Engineer: What is the target, and where is the site?

Analyst: It is mammalian cytochrome c oxidase assembly factor 6 homolog. The site is a mostly helical surface rich in aromatic and basic side chains. Every structure and outcome here is computed, and no experiment backs the binding calls.

Engineer: The target sequence is: MAAPSMKERQACWGARDLYWRCLDDNAEDAARCQKLRSSFEASCPQQWIKYFDKRRDYLKFKEKFEAGGFQSSQSTENS

The starting nanobody is: QVQLQESGGGLVQPGGSLRLSCAASGSSFRDSDAGWYRQAPGKQREPVAISEKSGRTLYAEPVKGRFTISRDNAQNKVYLQMNSLKPEDTAVYYCWLENEREIIFSWGQGTQVTVSS

Predicted complex (target, then binder):
Amino acid sequence: MAAPSMKERQACWGARDLYWRCLDDNAEDAARCQKLRSSFEASCPQQWIKYFDKRRDYLKFKEKFEAGGFQSSQSTENS
Amino acid sequence: QVQLQESGGGLVQPGGSLRLSCAASGSSFRDSDAGWYRQAPGKQREPVAISEKSGRTLYAEPVKGRFTISRDNAQNKVYLQMNSLKPEDTAVYYCWLENEREIIFSWGQGTQVTVSS
Repeated sequence: MAAPSMKERQACWGARDLYWRCLDDNAEDAARCQKLRSSFEASCPQQWIKYFDKRRDYLKFKEKFEAGGFQSSQSTENS
Repeated sequence: QVQLQESGGGLVQPGGSLRLSCAASGSSFRDSDAGWYRQAPGKQREPVAISEKSGRTLYAEPVKGRFTISRDNAQNKVYLQMNSLKPEDTAVYYCWLENEREIIFSWGQGTQVTVSS
């Protein structure tokens, strides 16, 4: 099967990025981002929506480790 | 598609150890991040540990220093060594595998870990 076209990726990824940016700008308040969520759901196949939701959770987890050089992981070298 | 099978769960005493294994079938393991989540009764799933395809590992705060994630790309396996287990580690543990290029995010059926005397 052929990979998604550039237009398909642009539409879906673009809608995802707008939704994710809204969440970033509004302290993860999904209620304030409902219109962008709907556009994201309309622009992407359902399987990709499920994937991107899981990936955002994964990226948010990693951000805490990368931004939090506080207390959590610095024991390897500095303790 | 990718299928994941966890094993190694069970009942263990506080302070004990278990080693979880996760076998991946499919062709994308080497280029994938893999990890473990857990879900305790009445709680949301939470990340436990991540083995990035680069070799970098990340751990959730409650398990740092007690759990170790490792991977074997030749055998398509990821492991979680759990030491100094506590009752609050009781949960169903899920292995997962994530590949952005292939738009794959899979997890298995889970393996129960119970820490109780």

Numbering is sequential along each chain, with no antibody scheme, and the start has no reliable modelled placement. For the opening round, could E98D, I103M and F105E in CDR3 give it a tighter hold?

Analyst: Yes, a tighter predicted hold, and this becomes the incumbent. Binder D98 lies against target Y51, hydrogen-bonds to it and forms a salt bridge with R55. Binder M103 nestles among target W13, W48, Y51 and F52, while E105 pairs with target K54. Acids suit the basic residues and flexible methionine suits the aromatics, though the credit can't be divided.

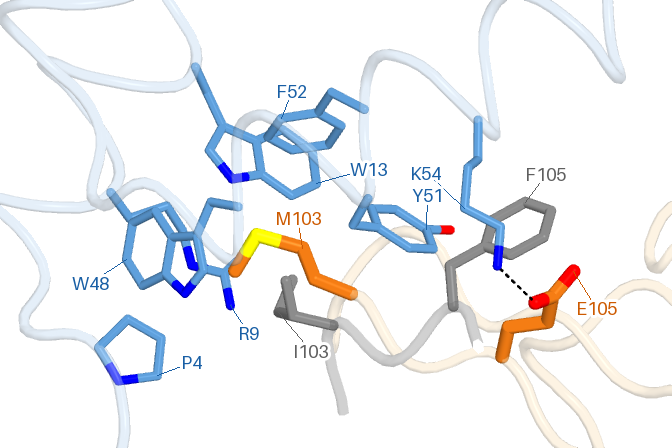
I103M and F105E near target W13, W48, Y51, F52 and K54, with old side chains gray, new ones orange and target residues blue. Each close-up shows one of several predicted models, with close polar atoms joined by dashes; the text goes by what most predictions agree on, which may be fewer bonds.

Engineer: I'm worried E52D in CDR2 might wreck binding. Should I be?

Analyst: No, it should enhance predicted binding greatly, so it carries forward. Both acids form a salt bridge with target K62, but the pose shifts. Aspartate is one methylene shorter and may let the binder seat better while keeping that pair.

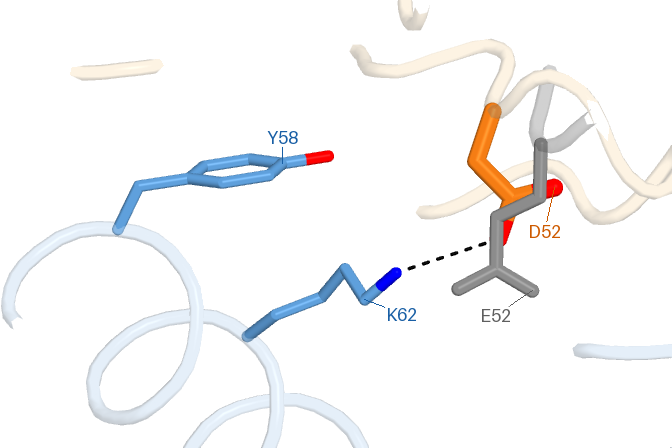
E52D beside target Y58 and K62.

Engineer: Choose one label for I104W in CDR3: beneficial, detrimental or neutral.

Analyst: Neutral, as predicted, so the incumbent stays. Isoleucine and tryptophan both merely graze target Y51, so the larger ring seems to find little to grip.

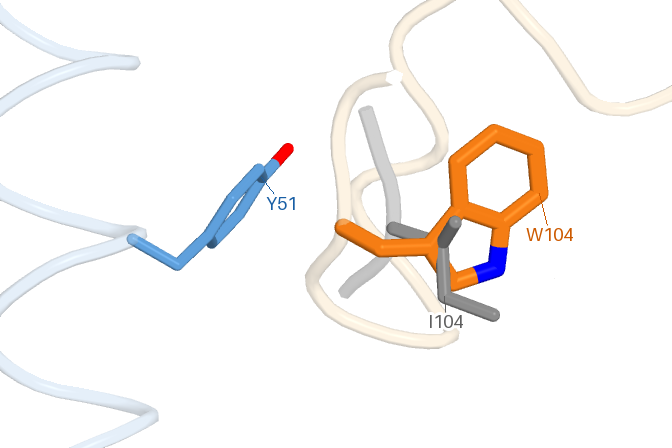
I104W beside target Y51.

Engineer: Do D33G, L58Y, Y59L and R101K together make a weaker binder?

Analyst: Yes, far weaker in the prediction, with no dependable placement. In the incumbent, CDR1's D33 pairs with target R55 and both touches and hydrogen-bonds to target Y58. Binder L58 rests against target K62 and E66, Y59 brushes target F65 and F70, and R101 has a backbone hydrogen bond with target R9. Glycine cannot replace D33's side chain, a plausible cause, though not an isolated one.

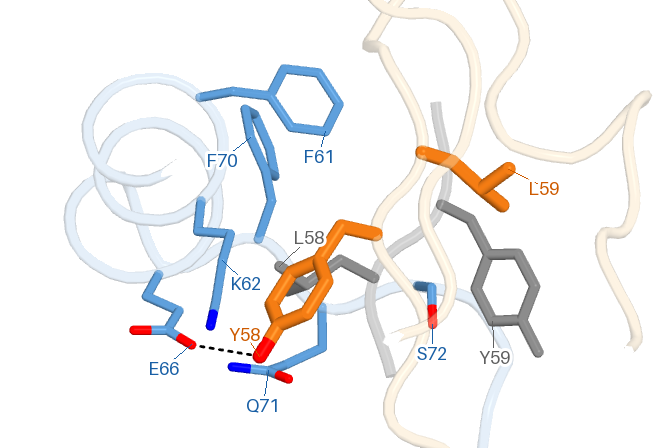
L58Y and Y59L near target F61, K62, E66 and F70.

Engineer: Could R56I, L58S and Y59H in CDR2, plus I104W, tighten the hold?

Analyst: Yes, the modelled hold is tighter, and all four enter the incumbent. Binder R56 paired with target E66 but sat close to the like-charged K62. I56 leans on E66 without that repulsion, which may help. The pose shifts, leaving binder S58 and H59 only fleeting contacts around target F61 and F65. W104 still skims target Y51 and was neutral alone, so CDR2 is the likelier source of the gain.

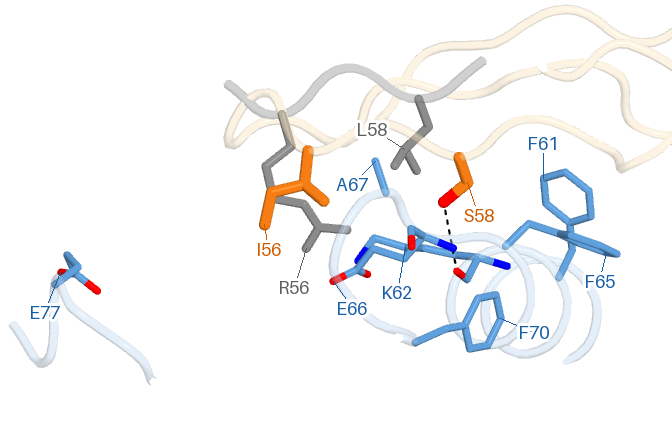
L58S and R56I near target F61, K62, F65 and E66.

Engineer: Should I worry about the reversion D52E?

Analyst: Yes, binding is predicted to worsen sharply, so D52 stays. Glutamate keeps the contact and salt bridge with target K62, but also comes close to target E66. The longer reach probably brings repulsion between the acids.

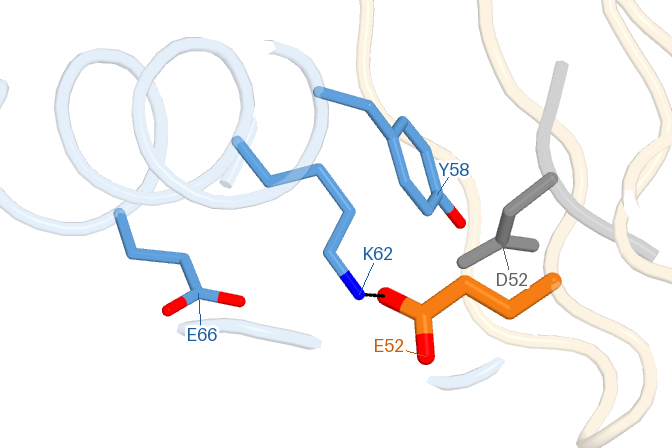
D52E beside target Y58, K62 and E66.

Engineer: Which label fits E105L in CDR3?

Analyst: Detrimental, by a wide predicted margin, and it is dropped. Leucine cannot make the salt bridge to target K54, and the binder no longer docks convincingly. That suggests this charge pair is an anchor.

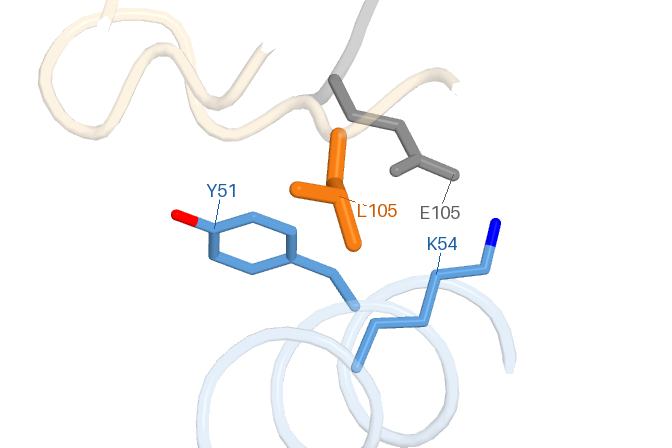
E105L near target Y51 and K54.

Engineer: Is the binder weaker with T57D, D98W, M103L and E105K?

Analyst: Yes, predicted to be much weaker, without a trustworthy pose, so the incumbent holds. Binder T57 had no steady contact to lose. But D98W removes the acid serving target Y51 and R55, M103L puts a branched chain in the aromatic cluster, and E105K puts a positive charge where target K54 had a partner. Any of these might contribute.

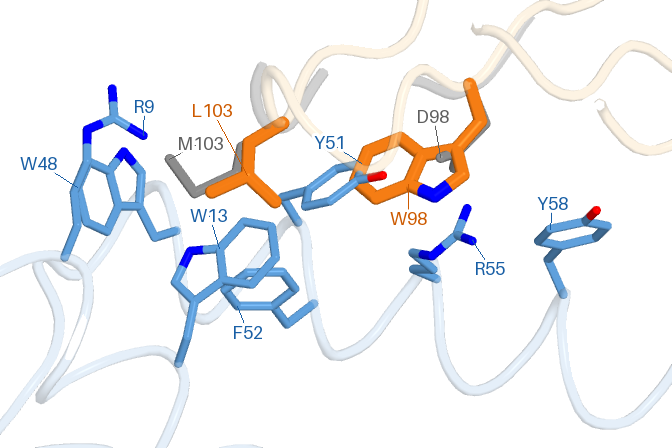
M103L and D98W near target W13, W48, Y51, F52 and R55, with the variant overlaid on the earlier pose.

Engineer: Could S58M in CDR2 give a firmer grip?

Analyst: No, the computed grip is looser, and serine stays. Serine just skirts target F61, K62, F65 and E66, whereas methionine presses against K62 and F65, and the pose shifts. The extra bulk may nudge the binder out of a better seat.

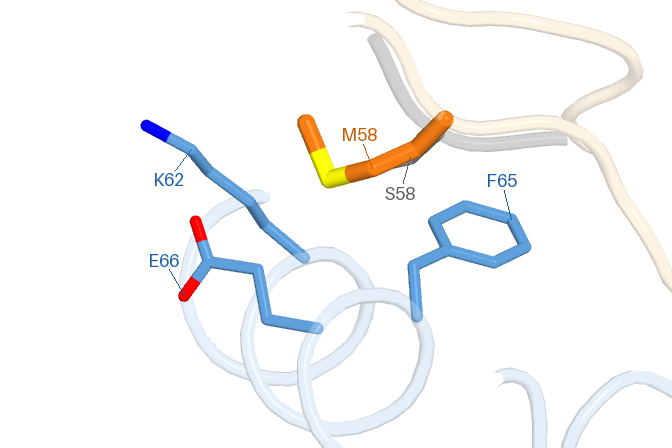
S58M near target K62, F65 and E66, with the old binder overlaid on the new pose.

Engineer: I'm uneasy about E100W in CDR3. Should I be?

Analyst: Yes, predicted binding falls steeply, and the mutation is discarded. Binder E100 forms salt bridges with target R16 and R55, lies against W13 and R55, and has a backbone hydrogen bond with Y51. With tryptophan no clear pose emerges, probably because a bulky neutral ring cannot satisfy the arginines.

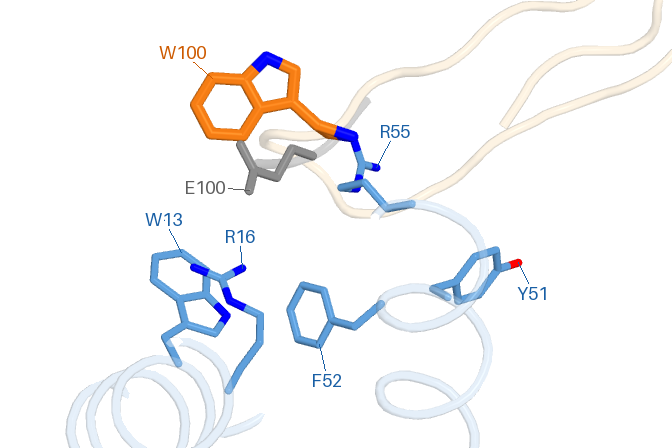
E100W near target W13, R16, Y51 and R55.

Engineer: Give me one label for D52T, S58G, D98S and W104K.

Analyst: Strongly detrimental in the model, which cannot place this variant reliably. Binder positions 58 and 104 had only glancing contacts. The likelier damage is losing the acids that pair with target K62 and R55, since threonine and serine are polar but uncharged. The incumbent stands.

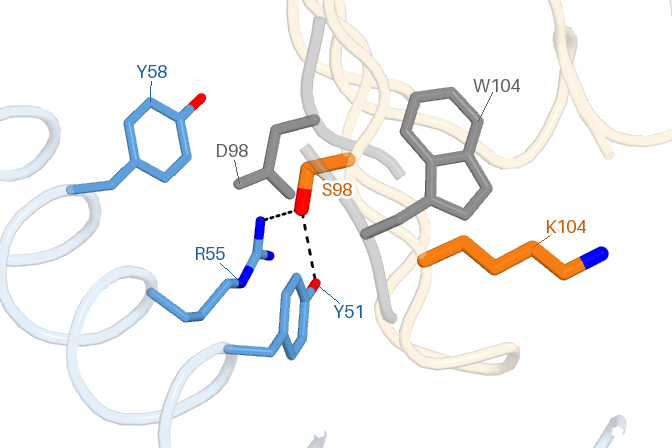
D98S and W104K near target Y51, R55 and Y58.

Engineer: Would D33T, S58D, H59Y and E100I weaken it?

Analyst: Yes, expected binding is far weaker, the pose is uncertain, and none is kept. Binder D33 and E100 both paired with target R55, and neither replacement is charged. That seems more consequential than changing the lightly engaged S58 and H59, although this round cannot separate them.

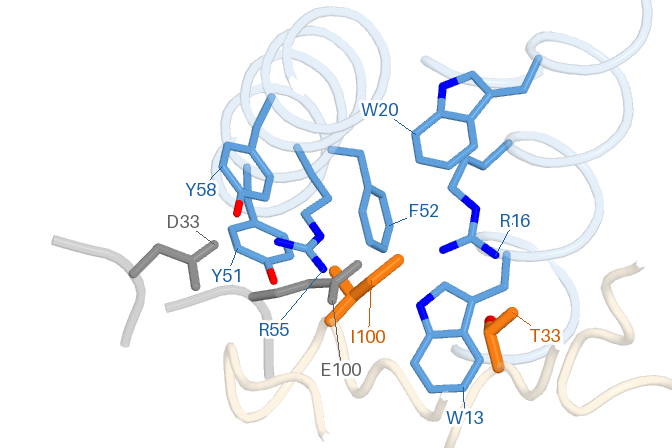
E100I and D33T near target W13, R16, R55 and Y58.

Engineer: Might S58L, H59Y and M103P hold the target more tightly?

Analyst: No, the predicted hold is far looser, with no settled pose, so the incumbent remains. The CDR2 mutations restore starting residues at lightly touching positions. Proline is the stronger suspect, as it constrains the CDR3 backbone and lacks methionine's reach into the target's aromatic cluster.

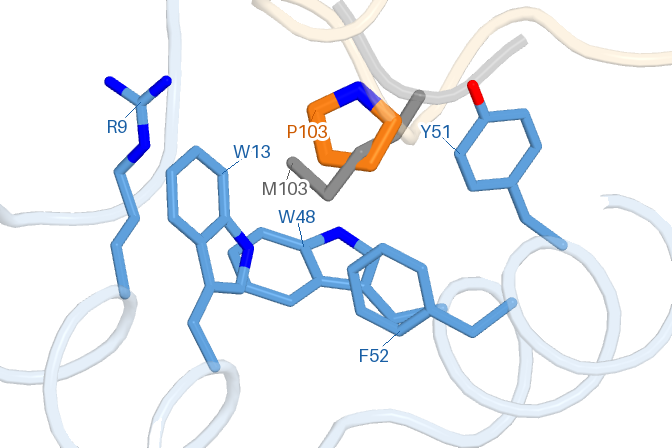
M103P near target W13, W48, Y51 and F52.

Engineer: Is M103Y alone a threat to binding?

Analyst: Yes, binding is predicted to worsen, and methionine stays. Tyrosine touches the same target aromatics and adds a hydrogen bond to W13, while binder I50 gains contact with target F65. However, binder N99 loses its backbone hydrogen bond with target Y51. The rigid ring may fit only by disturbing the loop.

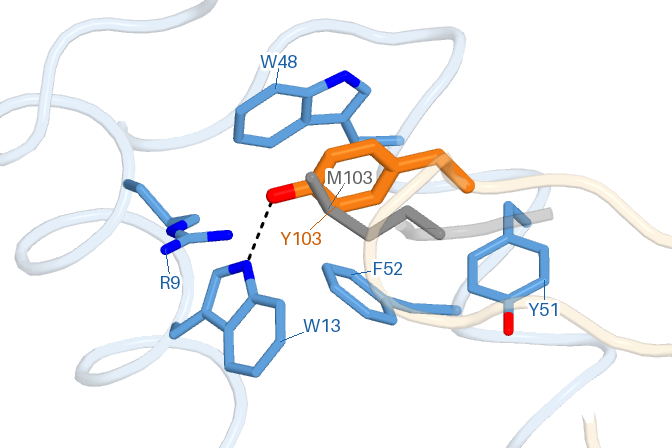
M103Y among target W13, W48, Y51 and F52.

Engineer: Beneficial, detrimental or neutral for D33F in CDR1?

Analyst: Severely detrimental by prediction, so it is left out. Phenylalanine could in principle stack on target Y58, but it can supply neither aspartate's hydrogen bond to that tyrosine nor its salt bridge with R55. No credible pose survives, suggesting that this spot needs the small acid.

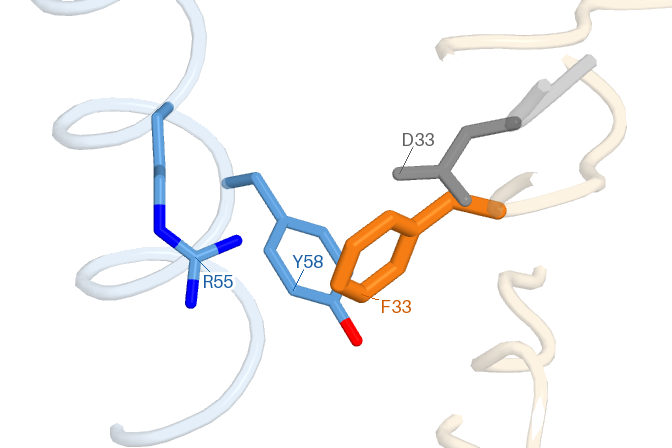
D33F beside target R55 and Y58.

Engineer: Do D52E, S58P and R101N leave a weaker binder?

Analyst: Yes, a far weaker one in the model, and the incumbent is unchanged. Binder E52 keeps the salt bridge with target K62 and hydrogen-bonds to target Y58, and P58 rests on K62. Binder N101 makes a backbone hydrogen bond with target R9, which R101 only brushed. But the pose shifts, binder D33 loses its grip on target Y58, and N99 loses its bond with target Y51. D52E did badly alone, so it may explain much of this.

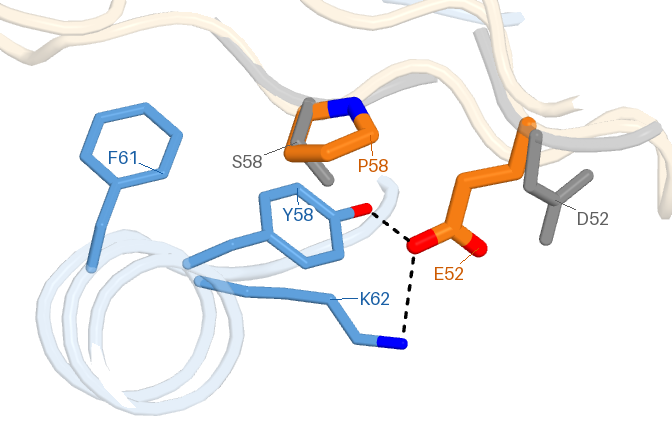
D52E and S58P near target Y58, F61 and K62, with the old binder overlaid on the new pose.

Engineer: Could D98Y in CDR3 tighten the hold?

Analyst: No, the predicted hold is much looser, and aspartate stays. Binder D98 hydrogen-bonds to target Y51 and pairs with R55. Tyrosine brings bulk without charge, either of which could explain why the binder loses any well-defined placement.

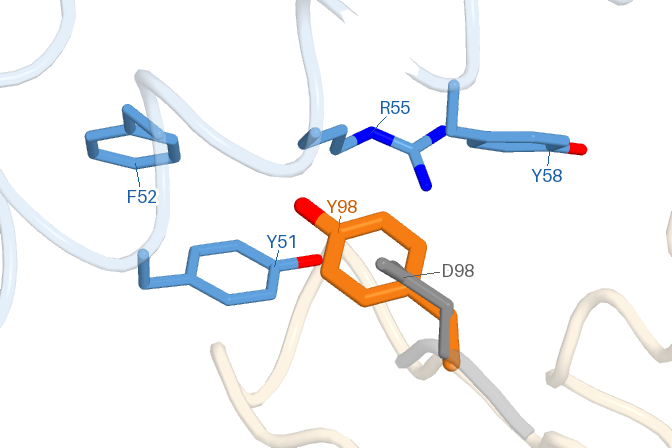
D98Y near target Y51, R55 and Y58, with the variant overlaid on the earlier pose.

Engineer: Which design comes out best overall?

Analyst: The incumbent from round five, carrying E52D, R56I, L58S, Y59H, E98D, I103M, I104W and F105E. Its predicted binding is far better than the start's, and its interface is modelled with confidence.

Its sequence is: QVQLQESGGGLVQPGGSLRLSCAASGSSFRDSDAGWYRQAPGKQREPVAISDKSGITSHAEPVKGRFTISRDNAQNKVYLQMNSLKPEDTAVYYCWLDNEREMWESWGQGTQVTVSS

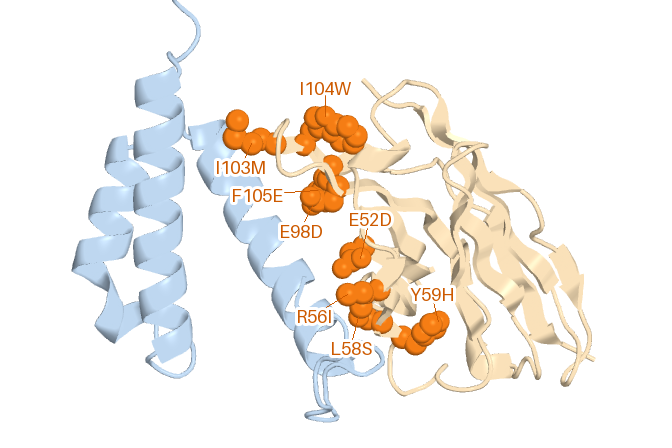
The final complex, with the target pale blue, the binder pale orange and side chains that differ from the start as orange spheres.

Engineer: So what does this target want from a binder?

Analyst: The predictions favor acids matched to its basic residues: binder D33 and D98 for target R55, E100 for R16 and R55, E105 for K54, and D52 for K62. Length matters at binder position 52, where aspartate beats glutamate.

They also favor flexible methionine at binder position 103, among target W13, W48, Y51 and F52. Binder W96, I50, P47 and A60 provide nonpolar cover across target Y58 and F61, though none is varied here. Small serine is preferred to methionine at binder position 58, while 104 accepts isoleucine or tryptophan.

They disfavor trading the acids for hydrophobic or aromatic side chains, extending an acid toward target E66, and adding contacts at the cost of the hydrogen bonds to target Y51 and Y58.